Designing a minibinder for a DUF2750 protein

The target, a DUF2750 domain-containing protein from Flavobacteriaceae: MKVFYTNYATDKGIDSENAIEIDTQSVVDIFLDLVDSEDSFLGLVDENNNVIQFSNEENQWLLDIPNPPNFKNMQAYLKDTECLNLIVEILNKNKIKTNMKLYEVNIMEETLSEVLERKG

The starting binder, 91 residues long: MDEEEREELLEGIERMIENSDVPVLAAQHFILGLSLEAAKEARAEAAEILAEAAEEHPDYDFQATLSDVPSDDPGLVRFRFTVYRRKRPEN

Folding the sequences together gives this model.
Amino acid sequence: MKVFYTNYATDKGIDSENAIEIDTQSVVDIFLDLVDSEDSFLGLVDENNNVIQFSNEENQWLLDIPNPPNFKNMQAYLKDTECLNLIVEILNKNKIKTNMKLYEVNIMEETLSEVLERKG
Amino acid sequence: MDEEEREELLEGIERMIENSDVPVLAAQHFILGLSLEAAKEARAEAAEILAEAAEEHPDYDFQATLSDVPSDDPGLVRFRFTVYRRKRPEN
């Protein structure tokens, strides 16, 4: 499974066009540095070009799983530890899958925050 | 979107199109201090641009996603615009 990331605090990264396979511990170390780096992100790409991305937002992370050709992405807000646990699970199983509650977001019409407001 | 923000987005999309050998690209663009409604309009404009790019590159899907985070200014958000380019399944 390949990884890409940008750490805006350190200006380090692996551009998505140059995504590479690295060991799980290295991905964990990268993610831990991103926790204090506002707007930074990390993505994983499987062999079928499915993507899961984690984007650092203020006091939470946005998990985003694009679902082309449909504009209904699966999203959730996660804590740091939930992101880390999921990243490790995905890398160990070599499969983008989770039992966590995800929300279907019609990205042409709405945001995750609007979806959660409607449900809550 | 203002004209400078539009030009930055178009340049980002052009670079993604030019990297035809890479099956998956993600690029992020940041536009600060938009209302949620203005951010949705910016996403709709980007979707039109991406639809045109998809017609020119029928083996790729392009998507834009909006991420909103409250700002210090009431009623405004920090807008994160992420564009994904993915190779379509052959079916």
């Amino acid at each position: 499974m390949k990884v890409f990331y940008t750490n805006y605090a350190t200006d380090k990264g692996i551009d998505s066009e140059n995504a590479i396979e690295i060991d799980t511990q290295s991905v964990v170390d990268i993610f831990l540095d991103l926790v204090d780096s506002e707007d930074s992100f990390l993505g994983l790409v499987d062999e079928n070009n499915n993507v899961i991305q984690f984007s650092n937002e203020e006091n939470q992370w946005l998990l985003d799983i694009p679902n082309p050709p449909n504009f209904k992405n699966m999203q959730a807000y996660l804590k740091d530890t939930e992101c880390l646990n999921l990243i490790v699970e995905i890398l160990n199983k070599n499969k983008i899958k989770t039992n966590m509650k995800l929300y279907e977001v019609n990205i042409m019409e709405e945001t995750l925050s609007e979806v959660l407001e409607r449900k809550g | 979107m203002d004209e400078e923000e539009r030009e930055e987005l178009l340049e980002g999309i052009e670079r993604m199109i030019e990297n035809s050998d890479v099956p998956v690209l993600a690029a992020q663009h940041f536009i600060l201090g938009l209302s949620l409604e203005a951010a949705k309009e910016a996403r709709a404009e980007a979707a039109e641009i991406l639809a045109e790019a998809a017609e020119e590159h029928p083996d790729y899907d392009f998507q834009a996603t909006l991420s909103d985070v409250p700002s210090d200014d009431p009623g405004l958000v920090r807008f994160r615009f992420t564009v994904y380019r993915r190779k379509r399944p052959e079916n």

The binder presents three strands and its second helix to the target. The site includes acidic residues (target E17, E38, D39, E57 and E114), polar strand residues (target N49, Q53 and S55) and nonpolar surfaces (target F4, F41, V51, P66, P68, F71 and M108). Every structure and outcome here is computed, and none is measured in a laboratory.

Each mutant applies swaps to the incumbent, the best binder so far, and is compared with it.

Problem: What do L25N, Q28V, K40Y and V69K do together?

Solution: The modelled interaction gets weaker. Binder L25, Q28 and V69 originally rest against target E17, F41 and E57, and binder K40 forms a salt bridge with target E114. The mutant has no reliable placement, so its contacts cannot explain the loss.

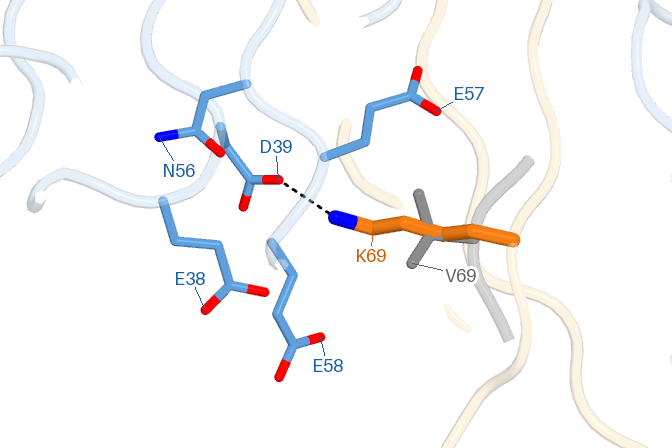
V69K near target E38, D39 and E57, with the old side chain gray, the new one orange and target residues blue. Each close-up shows one of several predicted models, with close polar atoms joined by dashes; the text counts only contacts that most of the models share.

Problem: How does the binder fare with R43Y, Q63H, S67P and R78Q?

Solution: The predicted effect is strongly negative. Binder R43 hydrogen-bonds to the backbone of target I107 and E110, binder Q63 to that of target N70, and binder S67 to target E57. Binder R78 pairs with target E38 and D39. Losing positive charge beside these acids could hurt, but the new pose is uncertain.

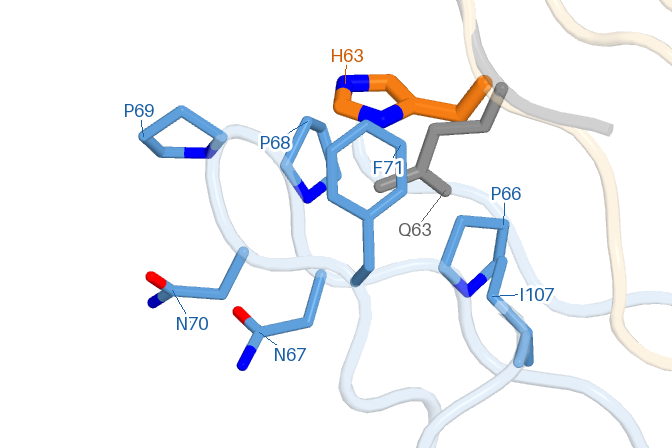
Q63H laid onto the incumbent's pose, near target P68, N70 and F71.

Problem: What follows from Q28N, D61M, T65K and R86Q, all on strands?

Solution: The modelled interaction gets much weaker. Binder D61 and R86 both touch target P68, and the arginine also hydrogen-bonds to target N50 and the backbone of target N49. Glutamine is shorter and uncharged, but without a dependable pose no single swap can be blamed.

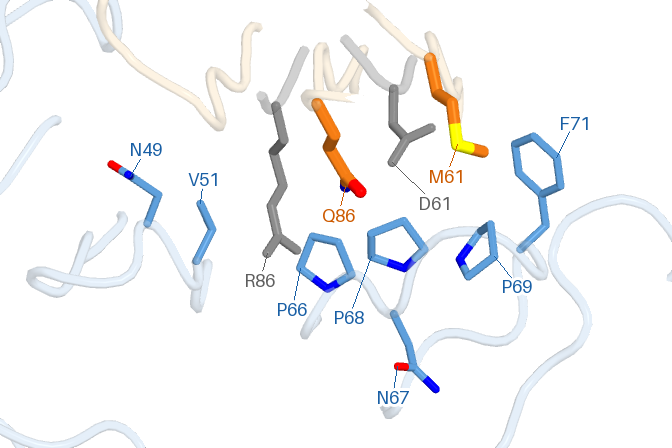
R86Q and D61M near target N49, V51 and P68.

Problem: Do Q63L, Y84I and R86E suit this site?

Solution: Their predicted effect is negative. Leucine and isoleucine cannot make the side-chain hydrogen bonds that binder Q63 and Y84 offer target N70 and Q53. Glutamate likewise cannot replace binder R86 as a donor. Where the mutant sits is unresolved.

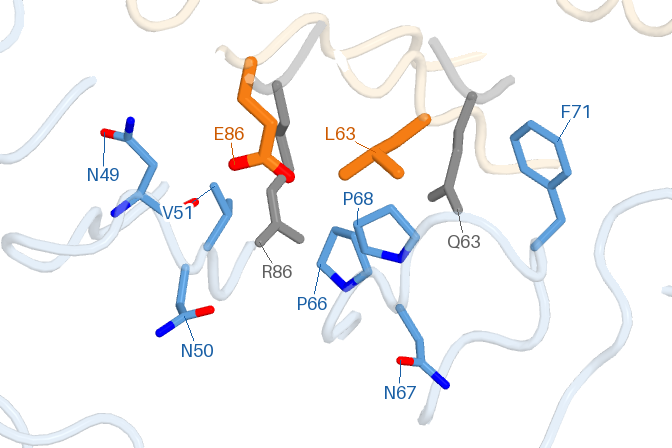
Q63L and R86E near target N49, N50, P68 and F71.

Problem: What happens when L25K, Q28R and D61E arrive together?

Solution: A weaker modelled interaction results. The original side chains touch target E17, F41 and P68, respectively. Added positive charge might seem suited to an acidic target, yet this combination yields no trustworthy pose to interpret.

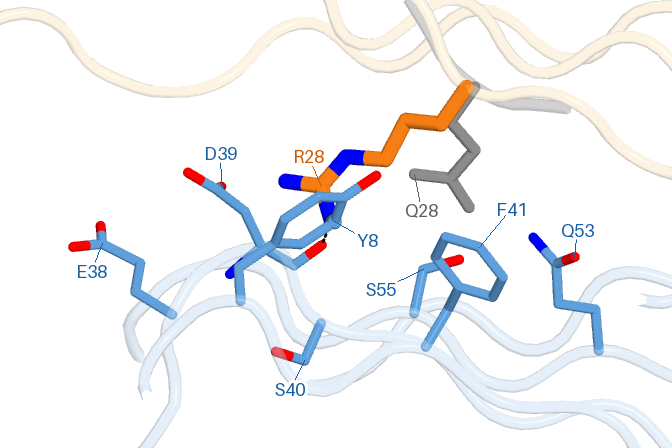
Q28R near target E38, D39 and F41.

Problem: What is the effect of V69I and R78G?

Solution: The modelled interaction is about unchanged, and the incumbent stays. Binder position 69 loses its contact with target E57, and position 78 its salt bridges to target E38 and D39. Binder K40 also parts from target E114, while binder A64 gains a backbone hydrogen bond to target N73. These salt bridges appear dispensable here, perhaps because water competes for exposed charges.

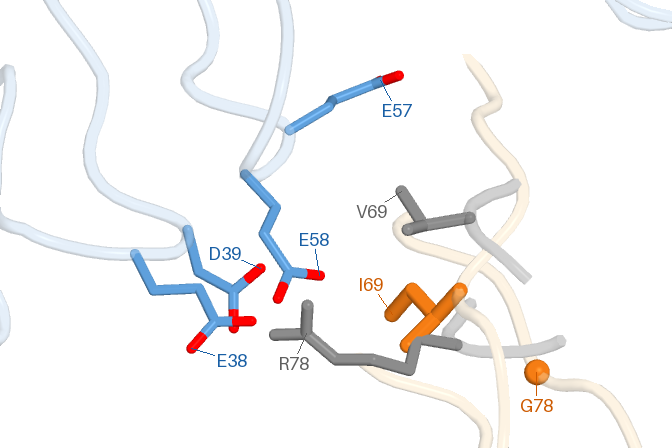
R78G and V69I near target E38, D39 and E57.

Problem: How do F30Y, Q63N, T65K and Y84F perform?

Solution: The predicted effect is negative. The swaps add a hydroxyl where binder F30 meets target Y8 and D39, and remove the one binder Y84 offers target Q53. They also shorten binder residue 63 and place a charge at 65. An uncertain pose leaves the cause open.

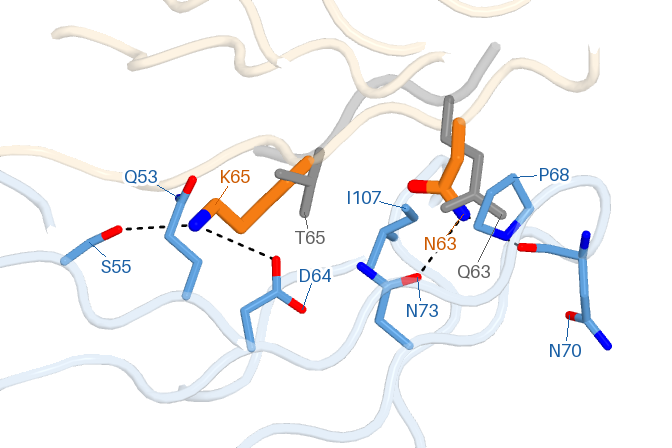
Q63N and T65K near target D64, P68, N70 and N73.

Problem: What comes of F30Y, R43D and F62L?

Solution: The modelled interaction weakens. Binder F62 only grazes target F71, whereas binder R43 bonds to the target backbone near E109 and E110. Aspartate could be repelled by those acids, though no credible pose confirms this.

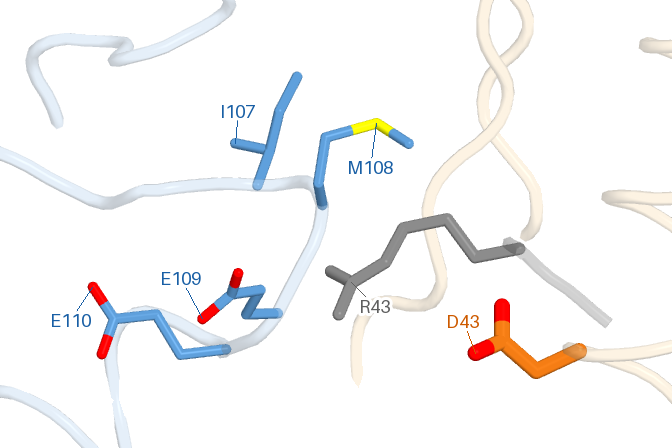
R43D near target I107, E109 and E110.

Problem: How does the pair R78K and R86E compare?

Solution: Its predicted effect is negative. Lysine keeps the charge facing target E38 and D39, while glutamate reverses the one beside target N49 and N50. Since even glycine is tolerated at binder position 78 in one mutant, R86E is the likelier cause, although the new contacts are unknown.

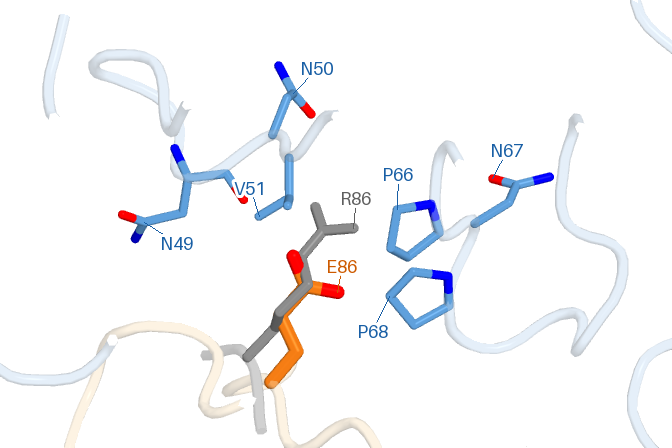
R86E near target N49, N50 and P68.

Problem: What do L25H, D61W and Y84L bring?

Solution: The predicted effect is roughly neutral, so they are not kept. Binder H25 now hydrogen-bonds to target E17, and binder W61 spreads from target P68 onto P69. Binder L84 gives up the bond to target Q53 but touches target V51 and P66. Binder Q63 loses target F71, so gains and losses may cancel.

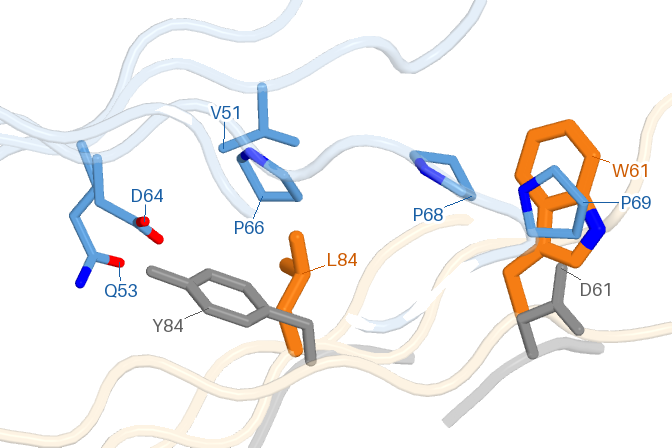
Y84L and D61W near target V51, P66, P68 and P69.

Problem: What about K40F on the second helix and R78M on the third strand?

Solution: The modelled interaction gets weaker. Nonpolar side chains replace the partners of target E114, E38 and D39. The R78G mutant loses those same salt bridges at little cost, so their absence is an incomplete explanation, and the unsettled pose offers no other.

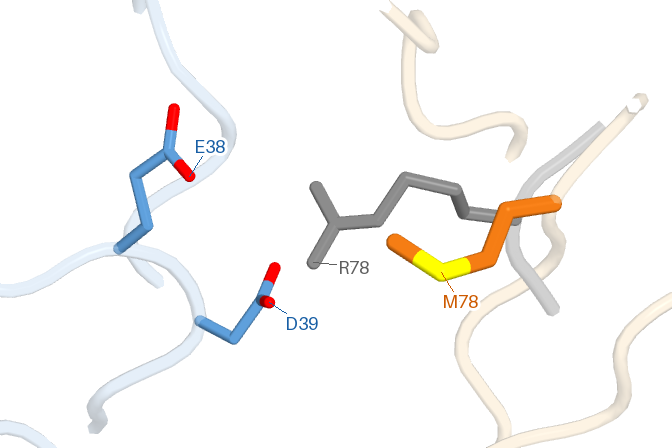
R78M near target E38 and D39.

Problem: How does the interface respond to Q28P and Q63D?

Solution: The modelled interaction gets stronger, and this mutant becomes the incumbent. Binder P28 loses contact with target F41. Binder D63 keeps target P68 and F71, adds P66, and moves its hydrogen bond from the backbone of target N70 to that of N67. A short hydrogen-bond acceptor may suit this loop. Binder A64 also bonds to target N73, and neither swap is tested alone.

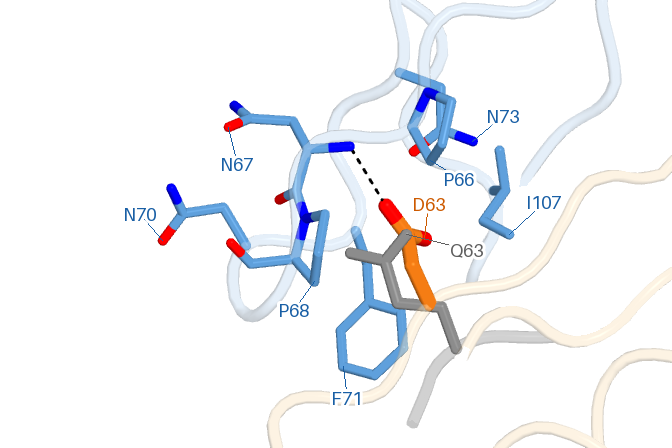
Q63D near target P66, N67, P68 and F71.

Problem: What do A47Y and R80S do to this incumbent?

Solution: The predicted effect is negative. Binder A47 touches target M108, and tyrosine extends that contact to target F71 and I107. However, binder S80 loses the arginine's hold on target D39 and S55, and the bond from binder A64 to target N73 disappears. Serine may be too short, or tyrosine may push the strands apart.

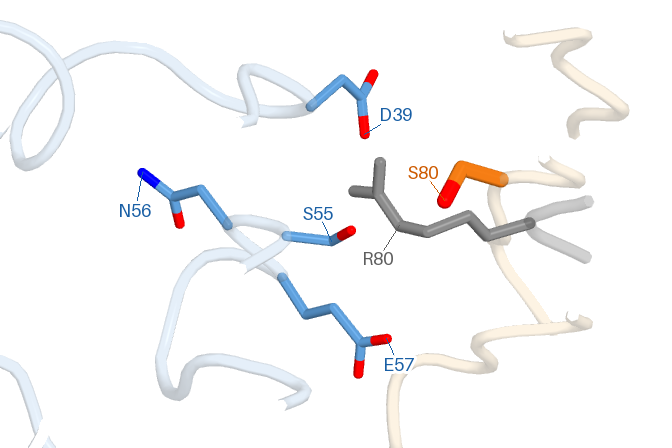
R80S near target D39, S55 and E57.

Problem: What results from N19R, I31V, R43G and Y84R?

Solution: The modelled interaction becomes far weaker. In the incumbent, binder N19 bonds to target E17 and binder I31 touches target D39. Binder R43 lies along target M108 to E110 and pairs with target E114, while binder Y84 bonds to target Q53 and D64. Glycine removes the arginine's reach and may loosen the helix, but the mutant cannot be placed reliably.

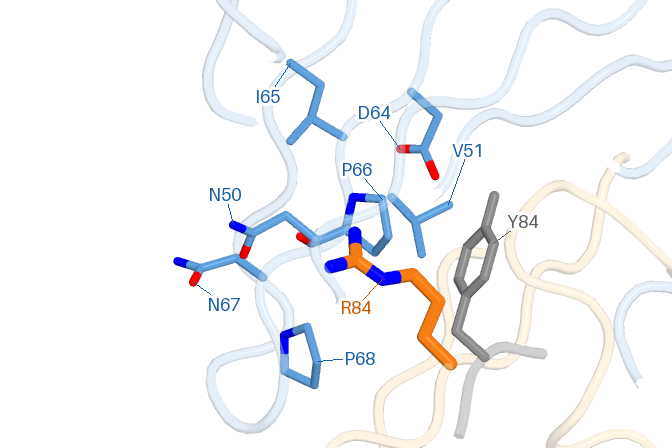
Y84R laid onto the incumbent's pose, near target V51, D64 and P66.

Problem: How do A26V, T82R and Y84F work together?

Solution: Their predicted effect is positive, and all three are carried forward. Binder V26 keeps target F4 and the backbone bond to target S16, and fits more closely against that serine. Where threonine only brushes target Q53, binder R82 hydrogen-bonds to target Q53 and S55 and lies against F41. Binder F84 trades its hydroxyl's bonds for nonpolar contact with target V51, P66 and P68. Y84F also appears in an earlier mutant predicted to be weaker, so it may rely on arginine taking over the polar role.

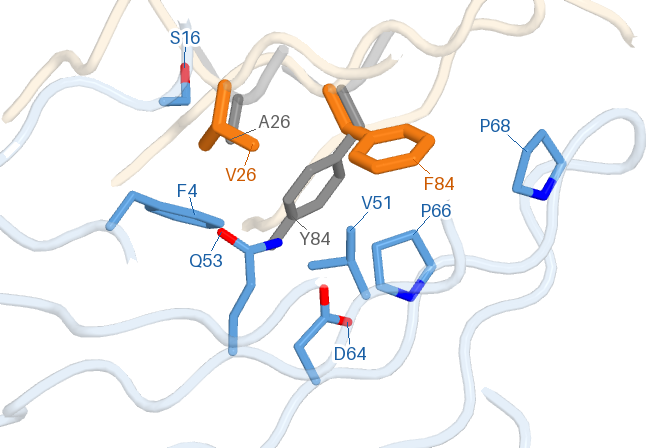
Y84F and A26V near target F4, S16, V51, P66 and P68.

Problem: What is the outcome of P23T, P28Q, L66Q and R80Y?

Solution: The modelled interaction gets much stronger, giving a new incumbent. Binder T23 sits closer to target N49, and the restored Q28 regains target F41. Leucine at binder position 66 only skims target I107, whereas glutamine hydrogen-bonds to the backbone of target I107 and E110. Binder Y80 replaces salt bridges to target D39 and E57 with hydrogen bonds to target S55 and E57. Well-placed neutral donors seem to suit this surface, though the credit is shared.

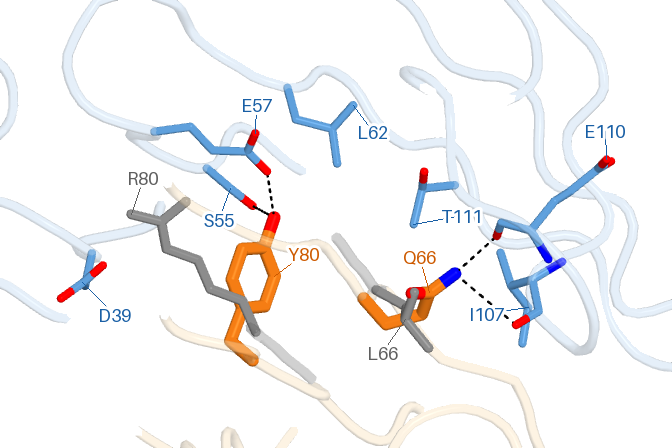
R80Y and L66Q near target S55, E57, I107 and E110.

Problem: Where do L25V, V26P, L50I and R88G lead?

Solution: The predicted effect is sharply negative. Proline has no backbone NH, and the bond to target S16 shifts from binder position 26 to 25, suggesting that the strand slips. Binder P26 faces target E17 instead of F4, binder N19 and V22 lose target E17, and binder Q28 loses target F41. Binder I50 adds target M108, while binder G88 drops a marginal contact with target P69.

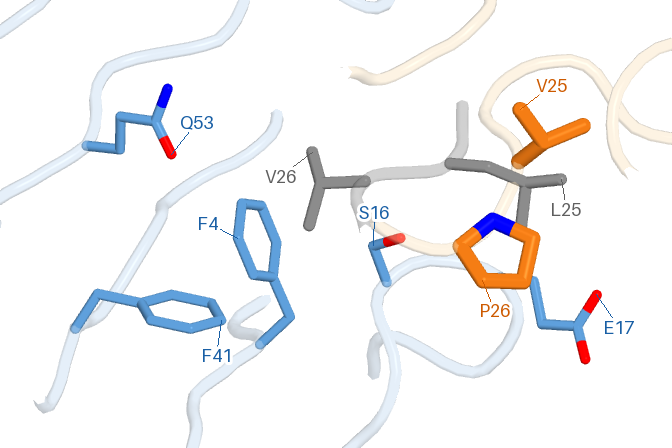
V26P and L25V near target F4, S16 and E17.

Problem: What changes with K40H, A64Y and F84L?

Solution: A much weaker modelled interaction follows. Binder H40, like the lysine, hardly reaches target E114, and binder L84 loses target P68. Binder Y64 keeps its backbone bond to target N73 and reaches target F71, I107 and M108. Yet binder L50 loses target F71, and binder R43 no longer lies against target E109 and E110. The bulky ring may displace the binder's helix.

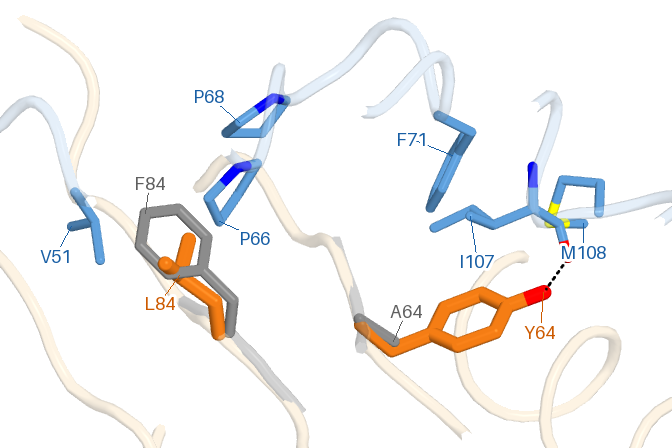
A64Y and F84L near target V51, P68, F71 and I107.

Problem: What do A64V and T65I do on the second strand?

Solution: The modelled interaction weakens greatly. Binder V64 touches target I107 but loses the backbone bond to target N73. Binder I65 still meets target D64 but lacks the hydroxyl that bonds to target Q53 and D64. Binder L50 and D63 both lose target F71, suggesting that added bulk disturbs a close fit.

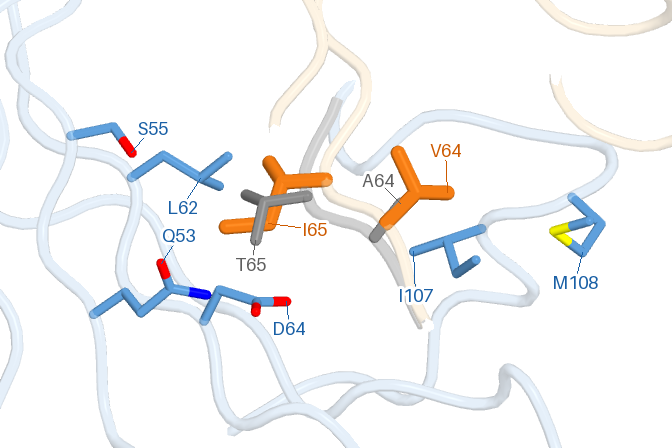
T65I and A64V near target Q53, D64 and I107.

The best design overall carries P23T, A26V, Q63D, L66Q, R80Y, T82R and Y84F. Its interface is predicted with confidence, and its modelled interaction is far stronger than the starting binder's.

Its sequence: MDEEEREELLEGIERMIENSDVTVLVAQHFILGLSLEAAKEARAEAAEILAEAAEEHPDYDFDATQSDVPSDDPGLVRFYFRVFRRKRPEN

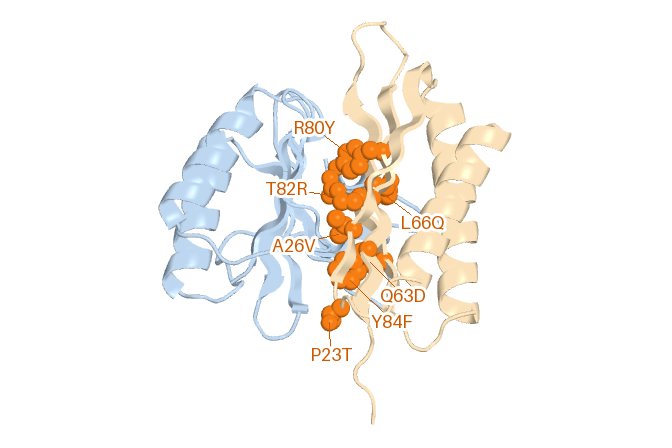
The final complex, with the target pale blue, the binder pale orange and side chains that differ from the start as orange spheres.

What does this target want? Because swaps come in groups, the lessons are inferences. The predictions favor backbone hydrogen bonds from binder position 26 to target S16 and from 64 to target N73, with a compact nonpolar residue at 26 and alanine at 64. They favor a short acceptor at binder position 63 for the target loop around N67, and phenylalanine at 84 against target V51, P66 and P68.

Across target Q53, S55, E57 and D64, they favor hydrogen-bonding side chains, supplied by binder T65, Y80 and R82. Binder Q66 suits the target backbone at I107 and E110. Binder R43 and R86 are worth keeping, since every mutant that replaces either is predicted to be weaker, whereas the salt bridges from binder positions 40 and 78 seem less important.

The predictions argue against proline at binder position 26, bulk at 64, a very short side chain at 80, a nonpolar one at 65, and acids at 43 or 86. They also caution against gaining a contact at the expense of the neighboring fit.